Side-chain edits in a nanobody against a DUF6966 protein

The nanobody covers a mostly helical surface of a bacterial DUF6966 domain-containing protein, where exposed hydrophobic side chains lie between charged residues and a short, glycine-rich loop.

Target sequence: MTEINEIERVLDKLITLLNEDNQKNWAEWFLKAKNLLREDIESSISKILGAYGGMGSFNDTYLTKITRKNENFSSLRTQLWELAMEVKTEFRKNKKASNTM

Starting nanobody: EVQLVESGGGLVQAGGSLRLSCAASGFTVSDYRMDWYRQAPGKQRVVVASILRNGDILYSNSVKGRFTISRDNAKNTVYLQMNSLKPEDTAVYYCAADEDEGSLDAPEYWGQGTQVTVSS

Backbone model:
């Protein structure tokens, strides 16, 4: 549960930076993931992680206008991935336990 | 049958280096996201590095600049080069494979782990 609060905080910071840098598509992507966070954690985490593993990877994205903020942006990008992977790992562990019959 | 076998763990002095190997069978490593996780005593298992299907590499903040993940497709093997090791890197290191990077329902595979112990 602490991880969910931290994911929300990191998403807010990332969305703010993306909007300031005029990267509307990524800002919209993560806003949708944030809106799912409280209603459907599985879909939210899946949408977050899909950004790192899909075409046009978020991992290759850097700020191009407010470039002085790229160190912070890069750290937040990594932190979001770390937190999402942690939630995914716990989700799979709990799902395997409940599917044991 | 999918199988992941980690090797290369051991005891090393702080500041030293180790190279972990993850030999995979039953699938092609370039078709999967390949991860290294670690679990320290009394702690939960956390990701330290990933190499994605498209070749992108991700590191946790705690290991960035010190660890290098790589993939040798000819040997169907993934490596974790660990440099500048610290006592806090002491953990069991696990190799993992995930065929669907975004789906929480996708099958995941784990090796049995290899112990890394870093002494002062």
């Amino acid at each position: 549960m602490t991880e969910i609060n931290e994911i929300e905080r990191v998403l807010d910071k990332l969305i703010t930076l993306l909007n300031e840098d005029n990267q509307k598509n990524w800002a919209e992507w993560f806003l949708k993931a944030k809106n799912l966070l409280r209603e459907d954690i599985e879909s939210s985490i899946s949408k977050i992680l899909g950004a790192y593993g899909g075409m046009g990877s978020f991992n290759d994205t850097y700020l191009t206008k407010i470039t002085r903020k790229n160190e912070n942006f890069s750290s937040l990008r990594t932190q979001l991935w770390e937190l999402a992977m942690e939630v995914k790992t716990e989700f799979r562990k709990n799902k395997k336990a409940s599917n044991t019959m | 049958e999918v199988q992941l076998v980690e090797s290369g763990g051991g005891l090393v002095q702080a500041g030293g280096s180790l190279r972990l190997s993850c030999a995979a069978s039953g699938f092609t490593v370039s078709d999967y996201r390949m991860d290294w996780y670690r679990q320290a005593p009394g702690k939960q298992r956390v990701v330290v590095a990933s190499i994605l299907r498209n070749g992108d590499i991700l590191y946790s903040n705690s290991v960035k600049g010190r660890f290098t993940i790589s993939r040798d497709n000819a040997k169907n093997t993934v490596y974790l080069q660990m440099n500048s090791l610290k006592p806090e890197d002491t953990a069991v290191y696990y190799c993992a494979a995930d065929e669907d990077e975004g789906s929480l329902d996708a099958p995941e595979y784990w090796g049995q782990g290899t112990q890394v112990t870093v002494s002062s």

All structures and binding outcomes here are computational estimates, and none has been measured. Numbering is sequential along each chain and follows no antibody scheme. Every edit is made in the nanobody, and each variant is built on the incumbent, the best design so far.

The first variant combines L58P and S103D. In CDR2, L58 rests against target Y52, N59 and W81, while S103 in CDR3 has a backbone hydrogen bond to target R92. With both edits in place, the target is predicted to be engaged far worse than by the starting design. No reliable complex emerges. Proline shortens the side chain and constrains the backbone, but this pair alone cannot show which edit is responsible.

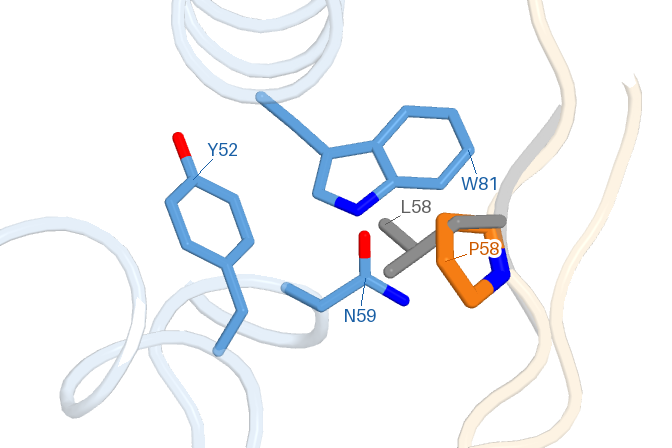
L58P beside target Y52, N59 and W81, with the old side chain gray, the new one orange and target residues blue. Only one of the repeated predictions is pictured each time, with dashes for its possible hydrogen bonds; the text counts only contacts that most of the models share.

A106E puts an acid at a CDR3 position whose backbone hydrogen-bonds to target R92. The prediction is a large regression from the incumbent, with no dependable binding geometry. Glutamate might seem a natural partner for arginine, but the position may lack room for a long, charged side chain.

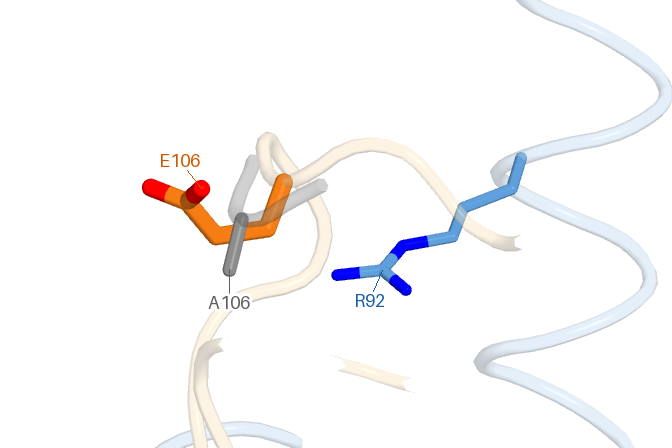
A106E with target R92.

G102A adds a methyl group in CDR3, where glycine makes a backbone hydrogen bond to target S46. Compared with the incumbent, its computed binding is better, and the edit is kept. The bond to S46 persists. Alanine probably steadies the loop while offering the target a little more nonpolar surface.

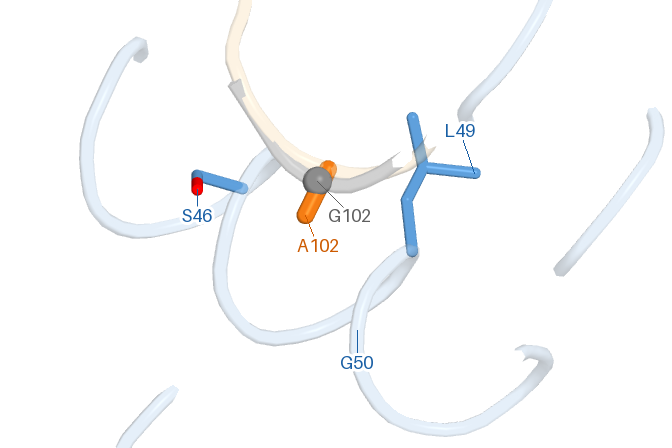
G102A with target S46, L49 and G50.

S50Y enlarges a CDR2 serine that lies against target W81. With tyrosine in place, modelled engagement is far worse than the incumbent's. The nanobody cannot be placed with confidence, plausibly because the space beside the tryptophan is too tight for another ring.

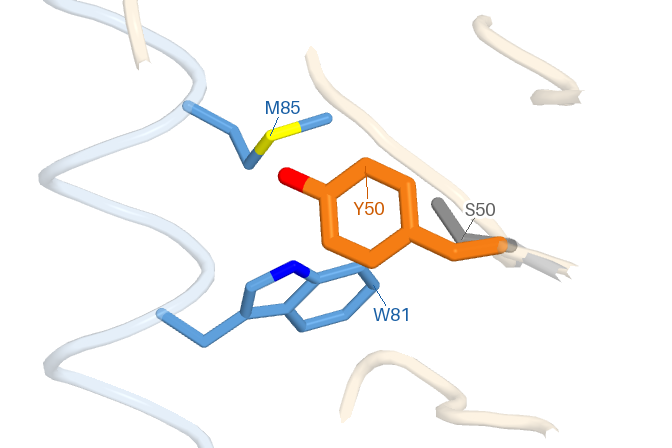
S50Y laid onto the earlier design's pose, with target W81 and M85.

A106G removes the methyl group from the CDR3 alanine whose backbone bonds to target R92. The result is a predicted regression from the incumbent. Glycine only grazes target K88 and R92, binder D98 and E108 lose their salt bridges to R92, and the backbone bond of binder S103 moves from R92 to K88. Alanine may be small enough to fit here yet stiff enough to organize the loop around the arginine.

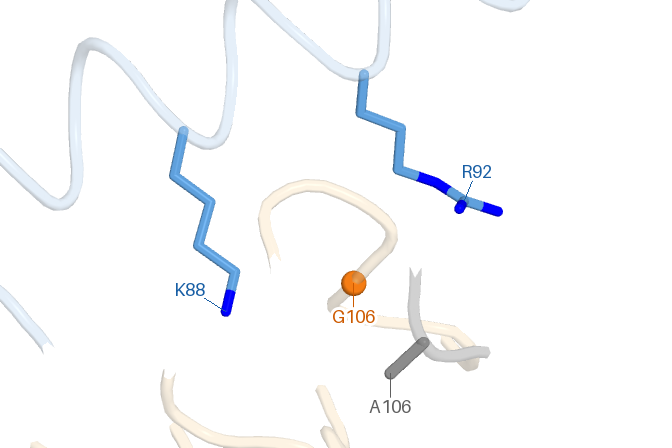
A106G with target K88 and R92, the old binder laid onto the new pose.

D98Y replaces the CDR3 aspartate that forms salt bridges with target K88 and R92. Set against the incumbent, its binding is predicted to be far worse. No trustworthy arrangement of the two proteins is found. The likely cost is the loss of a compact negative charge beside two basic side chains, perhaps compounded by tyrosine's bulk.

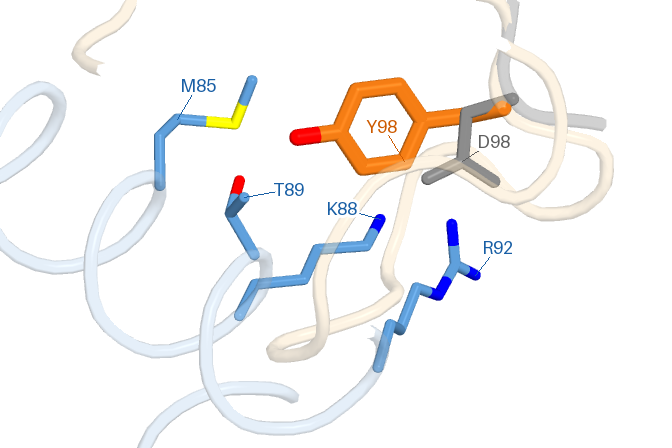
D98Y laid onto the earlier design's pose, with target M85, K88, T89 and R92.

N54S shortens a CDR2 residue that just brushes target G54. With serine there, the target is predicted to be engaged better, and this variant becomes the incumbent. Serine has the same faint contact, while binder E101 loses its backbone hydrogen bond to target K88. The contacts do not explain the gain.

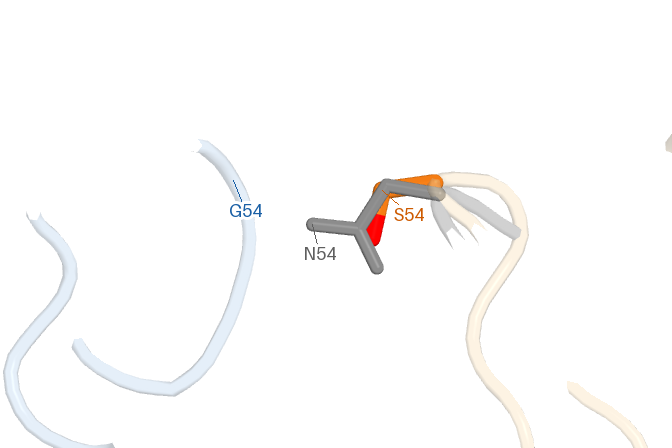
Binder N54S with target G54.

Y59W and L104Q come together. Y59 in CDR2 hardly reaches target T78 and W81, whereas L104 in CDR3 nestles among target E42, I45, S46, K88 and F91. The pair is computed to be a large regression from the incumbent and yields no credible complex. A polar amide in the leucine's largely nonpolar pocket is a reasonable suspect, although the tryptophan may also contribute.

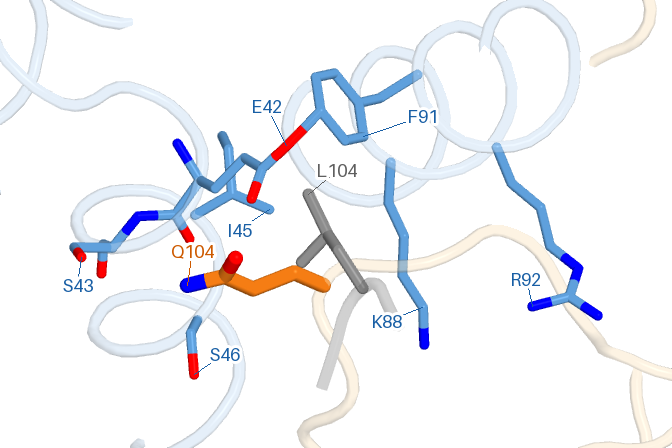
L104Q with target E42, S43, I45, S46, K88, F91 and R92.

The next variant pairs D56N with A102S. D56 in CDR2 sits near the like charge of target D60, and A102 has the backbone bond to target S46. Its predicted binding is worse than the incumbent's. N56 only skims target Y52, G54, S57 and N59, and S102 keeps the backbone bond. CDR3 gains backbone bonds to target K88, but binder D98 loses its salt bridge to target R92 and binder E108 stops packing against that arginine. This rearrangement may outweigh any relief of repulsion, though neither edit can be singled out.

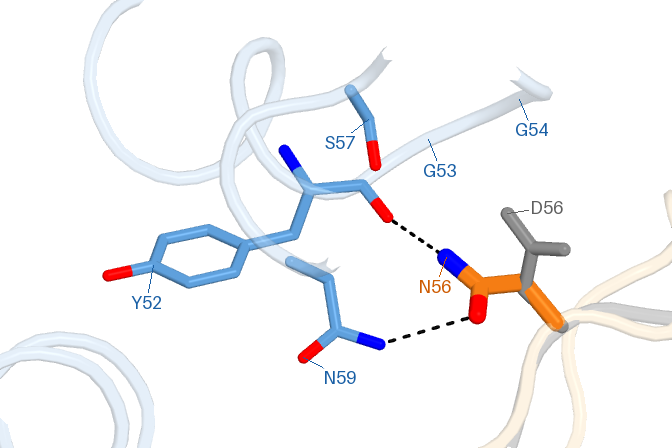
D56N with target Y52, G53, G54, S57 and N59.

R33D and R53K alter CDR1 and CDR2, respectively. R33 leans on target M85, close to the positive charges of target K88 and R92, while R53 has no consistent target contact. With these edits in place, predicted engagement is far better than the incumbent's, and both are carried forward. Neither new residue touches the target steadily. Elsewhere, binder I57 gains a backbone bond to target N59, and binder E101 meets M85 and recovers its backbone bond to K88. Relief of repulsion at position 33 is the likeliest explanation, but the edits are not tested separately.

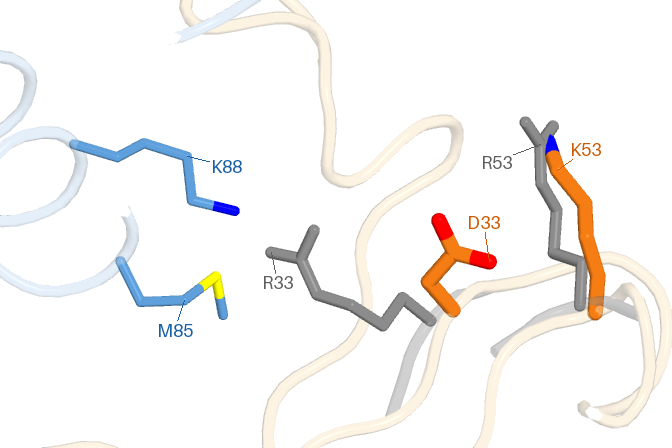
R33D and R53K with target M85 and K88.

S103D now appears alone, at the CDR3 serine with a backbone bond to target R92. The prediction is essentially no change from the incumbent, which stays. Aspartate preserves the bond, as suits a contact made through the main chain. This points toward proline as the problem in the first variant, although the surrounding design has since changed.

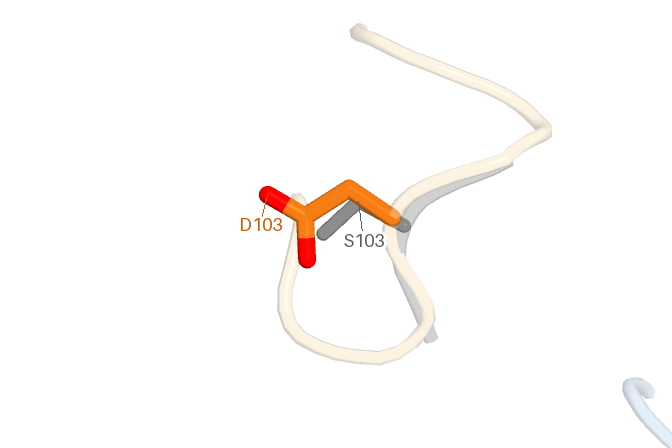
Close-up of S103D.

D56G and L58P both fall in CDR2. D56, still near target D60, now lies against target G53 and hydrogen-bonds to the backbone of G54, while L58 covers target Y52, N59 and W81. Compared with the incumbent, modelled binding is far worse. Glycine scarcely meets the target loop, proline retains only W81, and binder I57 loses its backbone bond to N59. Together the edits appear to loosen this edge of the interface.

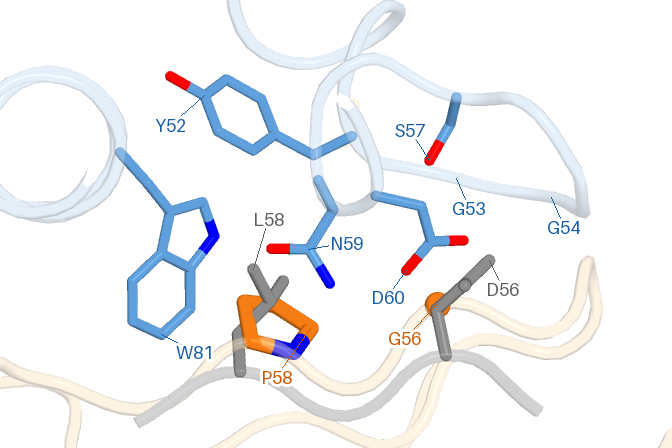
D56G and L58P with target Y52, G53, G54, S57, N59, D60 and W81.

D105K reverses a CDR3 charge that pairs with target K95 but lies near the acidic target E42. With lysine in place, the target is predicted to be engaged about as well as by the incumbent, so the edit is not kept. K105 packs against E42 and forms a salt bridge with it, but now faces the like charge of K95. The trade appears to be even.

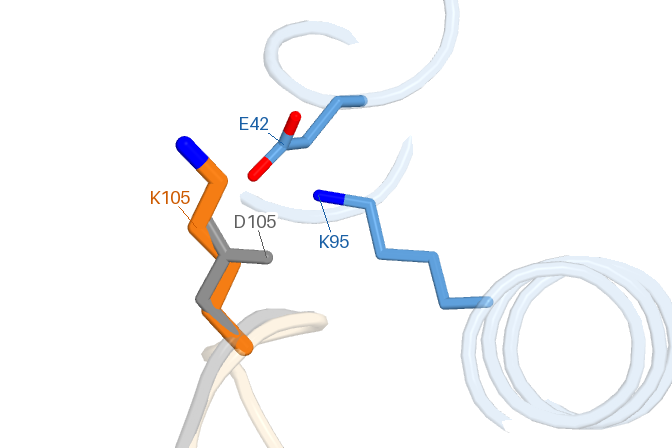
D105K with target E42 and K95.

L58P is next paired with D105S, changing the leucine on target Y52, N59 and W81 and the aspartate between target E42 and K95. The computed outcome is a regression from the incumbent. Proline again holds only W81, and serine has little contact with either charge. Binder S50 also parts from W81, and binder I57 loses its bond to N59. Every variant containing P58 has fallen behind, which implicates proline without isolating it.

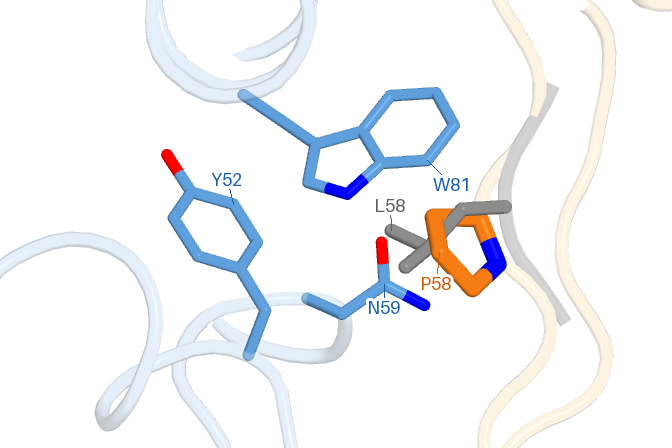
L58P with target Y52, N59 and W81.

S50T adds a methyl group to the CDR2 serine beside target W81. Its predicted binding is roughly equivalent to the incumbent's, and serine stays. Threonine rests on the same tryptophan, suggesting room for a modest enlargement but not for tyrosine.

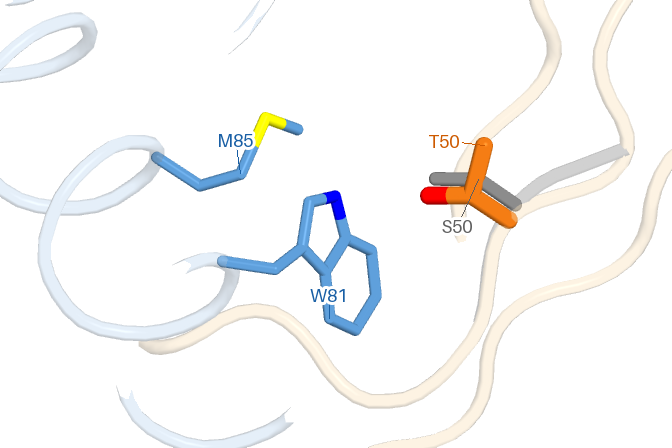
S50T with target W81 and M85.

I57N puts a polar side chain on the CDR2 residue whose backbone bonds to target N59. With it in place, modelled engagement is about as good as the incumbent's, and isoleucine is retained. Asparagine makes only glancing contact with N59, so that bond seems dispensable, and its loss alone probably does not explain the proline variants.

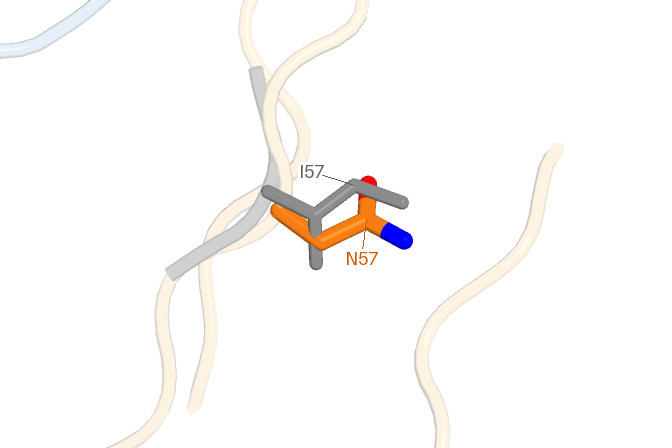
Close-up of I57N.

E101M replaces a CDR3 glutamate that lies on target M85 and has a backbone bond to target K88. The prediction is an improvement on the incumbent, and the edit is adopted. Methionine keeps both contacts and also reaches target L49, although binder K64 no longer packs against target T78. A flexible, uncharged side chain probably suits this hydrophobic patch better than a carboxylate does.

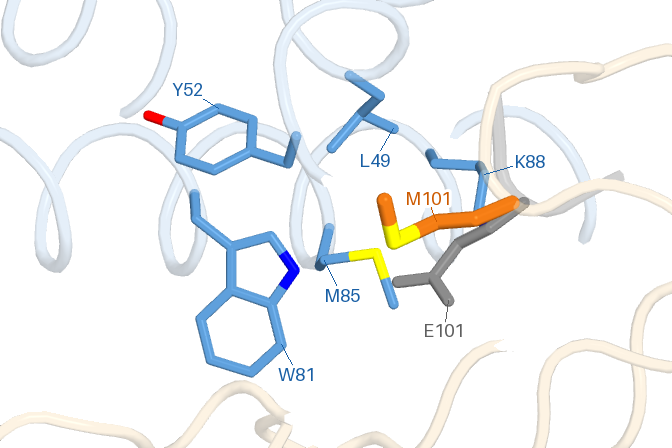
E101M with target L49, Y52, W81, M85 and K88.

L104Y puts an aromatic ring where the CDR3 leucine sits among target E42, I45, S46, K88 and F91. Against the incumbent, its computed binding is worse. Tyrosine keeps this packing except at S46, and binder D105 loses its salt bridge to target K95. New hydrogen bonds to target G54 and K88 form elsewhere but apparently do not compensate. The larger ring may push the loop out of its preferred position.

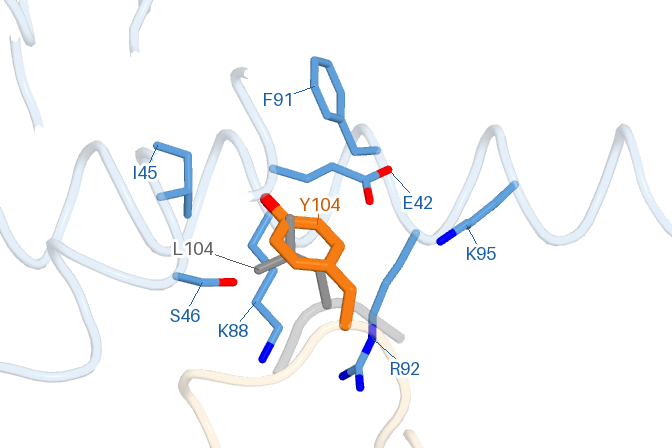
L104Y with target E42, I45, S46, K88, F91, R92 and K95.

The best design overall carries R33D, R53K, N54S, E101M and G102A. It is predicted to bind far better than the starting nanobody, and its interface is modelled with confidence.

Final nanobody: EVQLVESGGGLVQAGGSLRLSCAASGFTVSDYDMDWYRQAPGKQRVVVASILKSGDILYSNSVKGRFTISRDNAKNTVYLQMNSLKPEDTAVYYCAADEDMASLDAPEYWGQGTQVTVSS

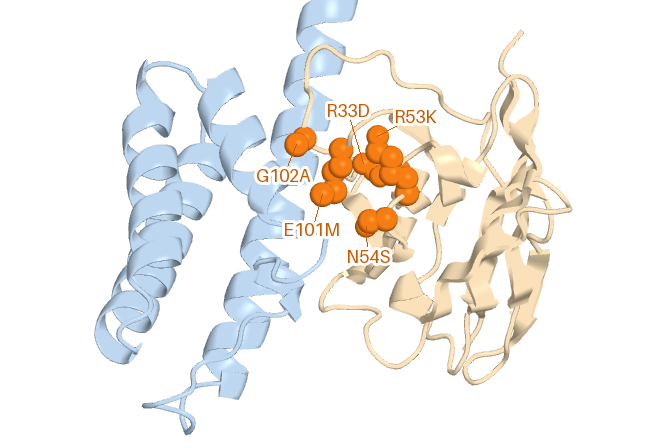
The whole final complex, with the target pale blue, the binder pale orange and side chains that differ from the start as orange spheres.

The predictions favor a CDR3 that combines charge pairing with closely fitted nonpolar side chains. Binder D98 pairs with target K88 and R92, and binder E108 also meets R92. Leucine at 104 fits the pocket by target I45 and F91, methionine at 101 spans target L49 and M85, and alanine is favored at 102 and 106. Positions 103 and 105 tolerate the charge changes tried singly.

Outside CDR3, the favored design has leucine at 58 against target Y52, N59 and W81, a small residue at 50 beside W81, and aspartate at 56 on the target loop. Serine is preferred at 54 for unclear reasons. Framework residues V47, S60, N61 and K64, left unedited, cover the target helix from S75 to M85. The predictions argue against bulk at 50, tyrosine at 98 or 104, and glycine or glutamate at 106. With less certainty, because the evidence comes from paired edits, they also discourage proline at 58, glutamine at 104 and a positive charge at 33 facing the target's basic patch.